Scientist: The target is a bacterial dehydratase, or possibly one domain of it: MPGPGKTFDELSLGQVFLGGPRHVSRADIATFATVSGDHTALHCDDAYAATTPFRGVVAHGVLNLAVATGLAYDTGAFEGTVLAVRSMDVRFDRPVRPGDELRLRLKVLELDQRPKPDRGRVAFDVQLKNQEGRVVLSGRWSLLIRRQSG

The starting minibinder is: MSRSRIVIRELMEKLKISKEEIARILRKMAKNASPNGRLKIDFPPESSAAMFRLLRDLSKALRKS

Every structure and effect on binding here is computed, a judgment drawn from a predicted interface rather than a measurement.

Does F43W make the binder less effective at binding the target?

Colleague: No, it is predicted to be more effective. In a binder loop, F43 lies against the target's V85, R86 and S87 and shares a backbone hydrogen bond with R86. W43 only grazes V85, so its own contacts don't explain the gain. The larger ring may reseat its neighbors, since the binder's S48 now hydrogen-bonds to the backbone of target V85 and its M51 meets target M88. This candidate becomes the parent, the design that further substitutions build on.

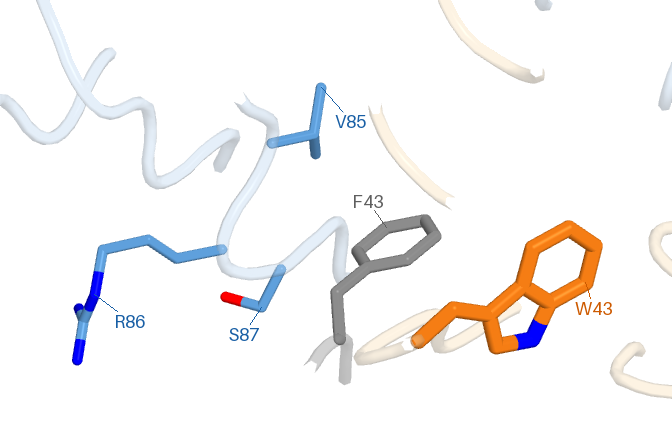
F43W beside target V85, R86 and S87, with the old side chain gray, the new one orange and target residues blue. Each close-up shows one of several predicted models, with close polar atoms joined by dashes; a bond that most other predictions lack is treated as absent in the text.

Scientist: In which direction does R27L push binding?

Colleague: Nowhere; the prediction stays put. Leucine, in the binder's second helix, gives up arginine's hydrogen bond to the backbone of target G37 but still rests against target S36 and D38. The positive charge seems dispensable. The parent stays.

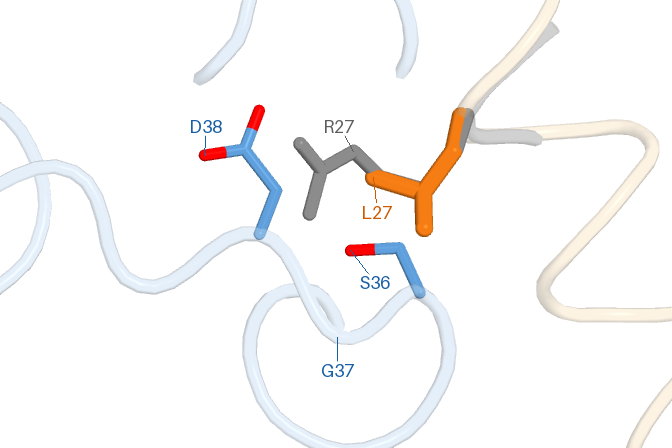
R27L with target S36, G37 and D38.

Scientist: Can you tell me whether A23T, A30S, S34H and D42K together damage the interface?

Colleague: No, they likely benefit predicted binding. In the second helix, A23 simply touches target S36, whereas T23 hydrogen-bonds to the backbone of target V35. A30 hardly reaches target V62, but S30 nestles against it, F32 and D38, and hydrogen-bonds to D38. The binder's K31 also gains a salt bridge to that aspartate. The loop residues H34 and K42 make only glancing contact. Small hydroxyl side chains plausibly suit this polar patch, though no single substitution can take the credit. All four enter the new parent.

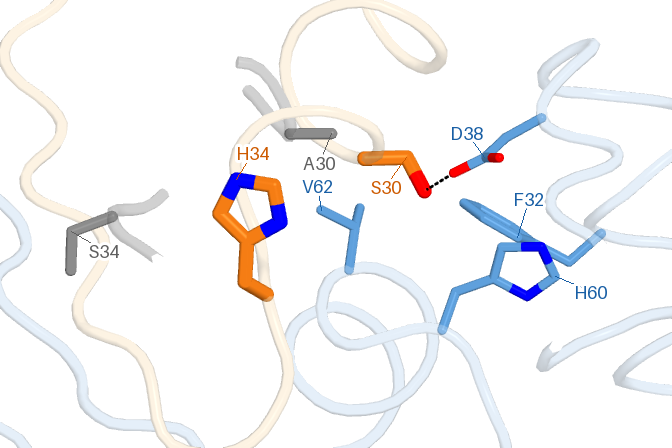
A30S and S34H with target F32, D38, H60 and V62.

Scientist: Do N36D, L39F, S48V and R56L make this a better or a worse binder?

Colleague: A worse one, as modelled. The binder's strand pairs with a target strand through backbone hydrogen bonds, and two disappear: from position 36 to target F92 and from 39 to target V90. In the third helix, V48 touches more of the target but lacks serine's bond to the V85 backbone, while L56 loses arginine's salt bridge to target E79. Disturbed strand pairing is a plausible cause, and the parent is kept.

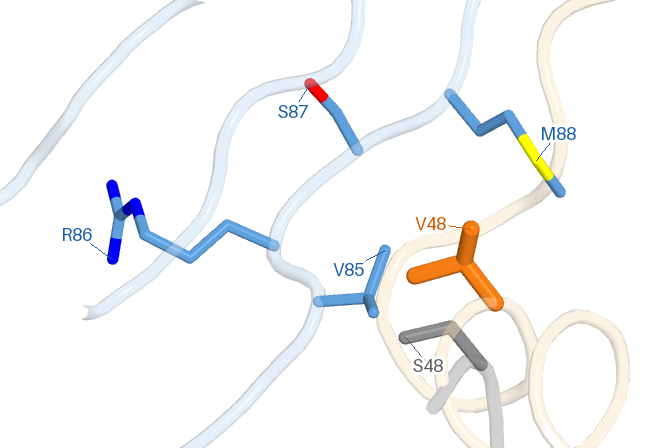
S48V with target V85, R86, S87 and M88, the old binder laid onto the new pose.

Scientist: Would the binder bind better or worse after K16G?

Colleague: Neither; predicted binding is similar. Position 16 sits in a binder loop, and neither lysine nor glycine makes lasting contact with the target. The parent is unchanged.

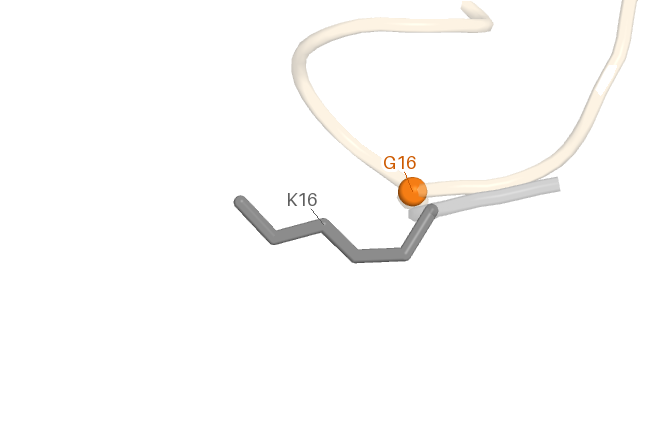
K16G, with no target residue near enough to be drawn.

Scientist: Does R27G leave the binder less effective?

Colleague: No, it is expected to be equally effective. Arginine's contact and hydrogen bond with target G37 go, and glycine just brushes target S36. Even removing this side chain seems to cost little. We keep the parent.

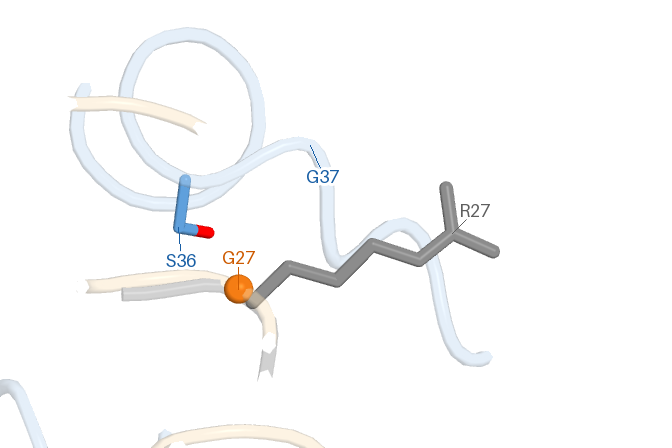
R27G with target S36 and G37.

Scientist: Which way does I8L move binding?

Colleague: The prediction holds level. Both residues lean on target V35 from the binder's first helix, so this hydrophobic contact apparently accepts either shape. The parent stays.

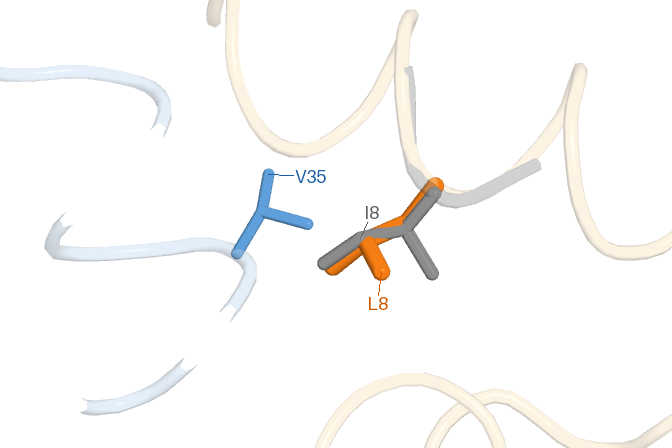
I8L with target V35.

Scientist: Would T23H, S48L, F52Y and S59Y harm the interface?

Colleague: Yes, predicted binding likely suffers. F52, in the third helix, fills a largely hydrophobic pocket of target T69, Y73, V82, V85, M88, W141 and L143. Y52 retains only T69 and V85, perhaps because its hydroxyl fits poorly there. L48 loses the hydrogen bond to target V85, and the binder's S30 loses its bond to target D38. H23 keeps threonine's backbone partner, and Y59 gains contacts, including a hydrogen bond to target D74, but these apparently don't compensate. The parent remains.

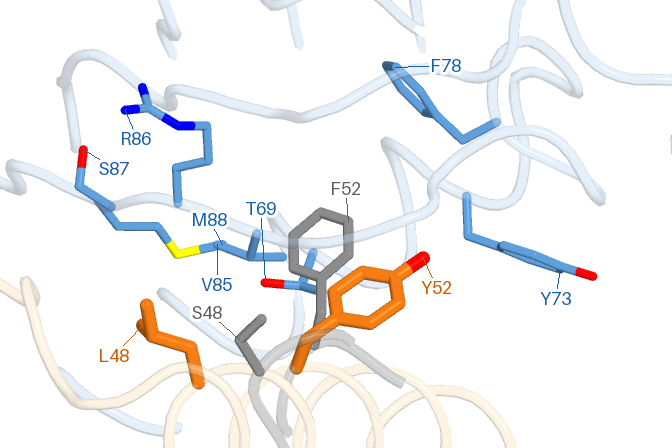
F52Y and S48L with target T69, Y73, F78, V85, R86, S87 and M88.

Scientist: How would you assess R3A, N36K, L39M and P45L: a better binder or a worse one?

Colleague: Neither; it is predicted to be comparable. In the first helix, A3 gives up a salt bridge to target D28 and hydrogen bonds to target A27 and T31. However, K36 and M39 preserve the strand pairing, M39 still lies against target F92, and L45 adds contact with target A84 and R86. Either R3 matters little or its loss is offset. The parent carries on.

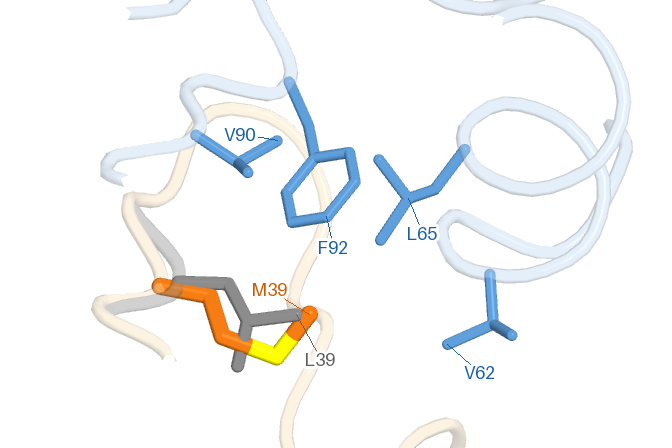
L39M with target V62, L65, V90 and F92.

Scientist: Is binding better or worse after L26F, A33R, A49V and R63E?

Colleague: Worse, according to the prediction. F26 spreads from target S36 onto F32, V35 and V62, while the binder's S30 loses its contact with F32 and its bond to D38, suggesting that the ring crowds it out. The loop residue R33 loses alanine's contact with target G61. In the third helix, V49 sits more firmly on target V82, L83 and A84, but E63 forfeits the salt bridge to target D74, even as the binder's K60 picks one up. The blame can't be pinned on one substitution, and the parent stands.

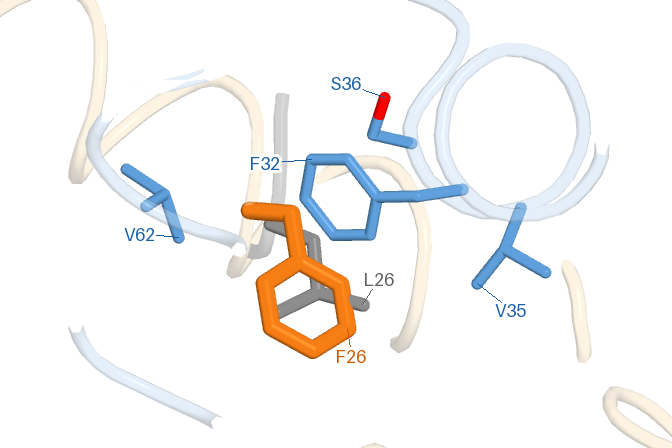
L26F with target F32, V35, S36 and V62.

Scientist: Does S4P make the binder any less effective?

Colleague: No, it is computed to be just as effective. Proline keeps serine's contact with target T34 and adds T31. It lies near the start of the first helix, where proline is often tolerated. The parent is retained.

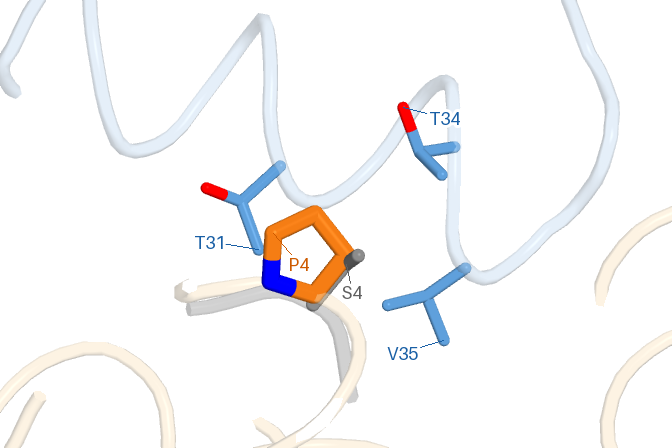
S4P with target T31, T34 and V35.

Scientist: Where do N36R, K40D, L55A and R56K push binding?

Colleague: Steeply downward, in the prediction. L55, in the third helix, covers target L65, A66 and T69; alanine no longer reaches L65 and may leave a cavity. On the strand, D40 loses lysine's contact with target D89, plausibly through charge repulsion. K56 drops the salt bridge to target E79, while R36 preserves the pairing with target F92. I suspect positions 55 and 40 most, though neither is changed alone. The parent stays.

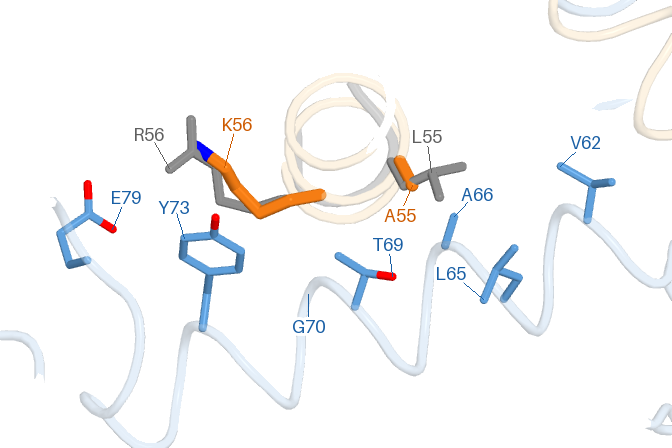
L55A and R56K with target V62, L65, A66, T69, G70, Y73 and E79.

Scientist: Can you say whether R27G, S48P, A49T and R56H damage the interface?

Colleague: No, predicted binding likely holds. P48 loses serine's hydrogen bond to the backbone of target V85, but T49 supplies one. G27 trades a bond to target G37 for a backbone bond to S36. H56 stays against target Y73 and gains T69, without the E79 salt bridge, and the binder's K31 loses its bridge to target D38. Neither bridge seems essential. The parent is unchanged.

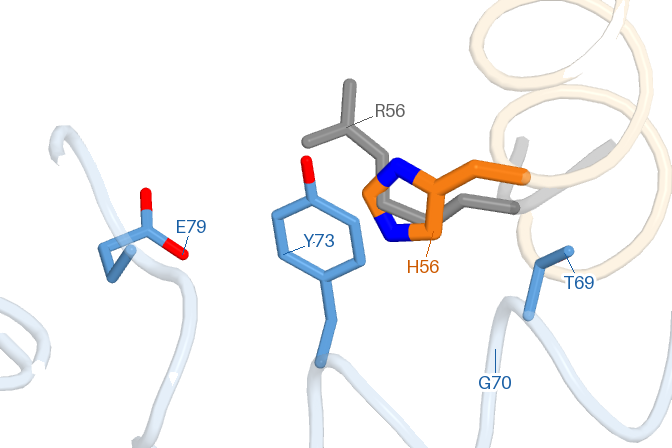
R56H with target T69, G70, Y73 and E79.

Scientist: Does R27Q give a better or a worse binder?

Colleague: A comparable one, as modelled. Glutamine reproduces arginine's contact and hydrogen bond with target G37, without the charge. We stay with the parent.

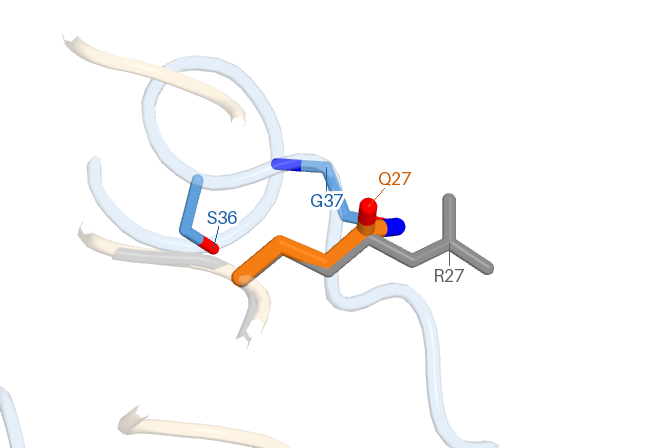
R27Q with target S36 and G37.

Scientist: Would it bind better or worse with I8L, K31E, W43K and S48P?

Colleague: Worse, the prediction suggests. E31 loses lysine's salt bridge to target D38 and hydrogen bond to target T40, and may be repelled by the aspartate. In the current parent, W43 rests on target V85 and M88, whereas K43 merely skims R86. P48 loses touch with the target, this time with no T49 to bond to V85. L8 still meets target V35 and is neutral alone, so the other three are likelier causes. The parent is kept.

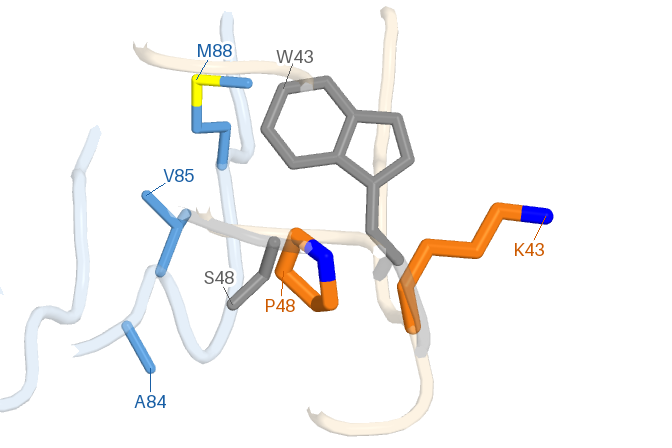
W43K and S48P with target A84, V85 and M88.

Scientist: Do H34F, L55K, S59E and L62K render the binder less effective?

Colleague: Yes, it is predicted to be far less effective. No reliable bound arrangement emerges, so the new contacts are unknown. In the parent, H34 hardly touches the target, but L55 covers target L65, A66 and T69, S59 sits against target A66, and L62 meets target T31. Putting three charges on this closely fitted face of the third helix probably disrupts it. The parent stays.

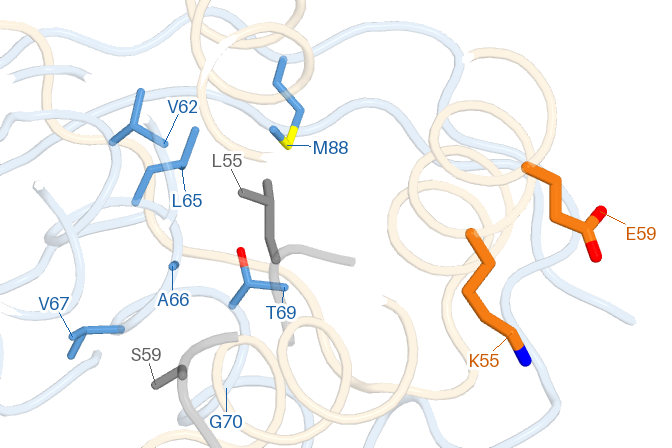
L55K and S59E with target V62, L65, A66, V67, T69, G70 and M88, the variant laid onto the earlier design's pose.

Scientist: Which design comes out best overall?

Colleague: The one carrying F43W, A23T, A30S, S34H and D42K. Its modelled interface is confident, and it is predicted to bind far better than the start: MSRSRIVIRELMEKLKISKEEITRILRKMSKNAHPNGRLKIKWPPESSAAMFRLLRDLSKALRKS

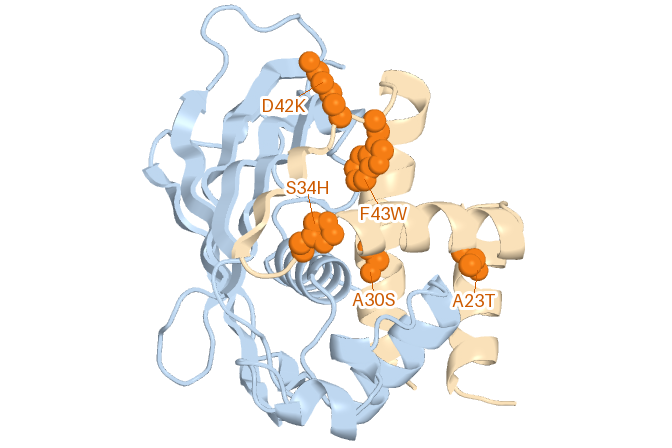
The final complex, with the target pale blue, the binder pale orange and the side chains that differ from the start as orange spheres.

Scientist: What does this target want from a binder?

Colleague: The predictions favor a binder strand, positions 36 to 41, whose backbone pairs with target M88, V90 and F92, with leucine or methionine at 39. They favor a largely hydrophobic third helix, with phenylalanine at 52 in the pocket around target Y73 and W141 and leucines at 55 and 62. Near target V85, they prefer tryptophan at binder position 43 and a hydroxyl at 48 or 49 to bond to the backbone. Along target V35 to D38, they favor small polar residues at binder positions 23 and 30, with lysine at 31. Binder positions 4, 8, 16 and 27 tolerate the changes tried.

They disfavor shrinking or charging the binder's L55, adding a hydroxyl to F52, crowding S30, loosening the strand pairing, and placing acids opposite target D38, D74 or D89. Those cautions are inferences, since each comes from a candidate with several substitutions.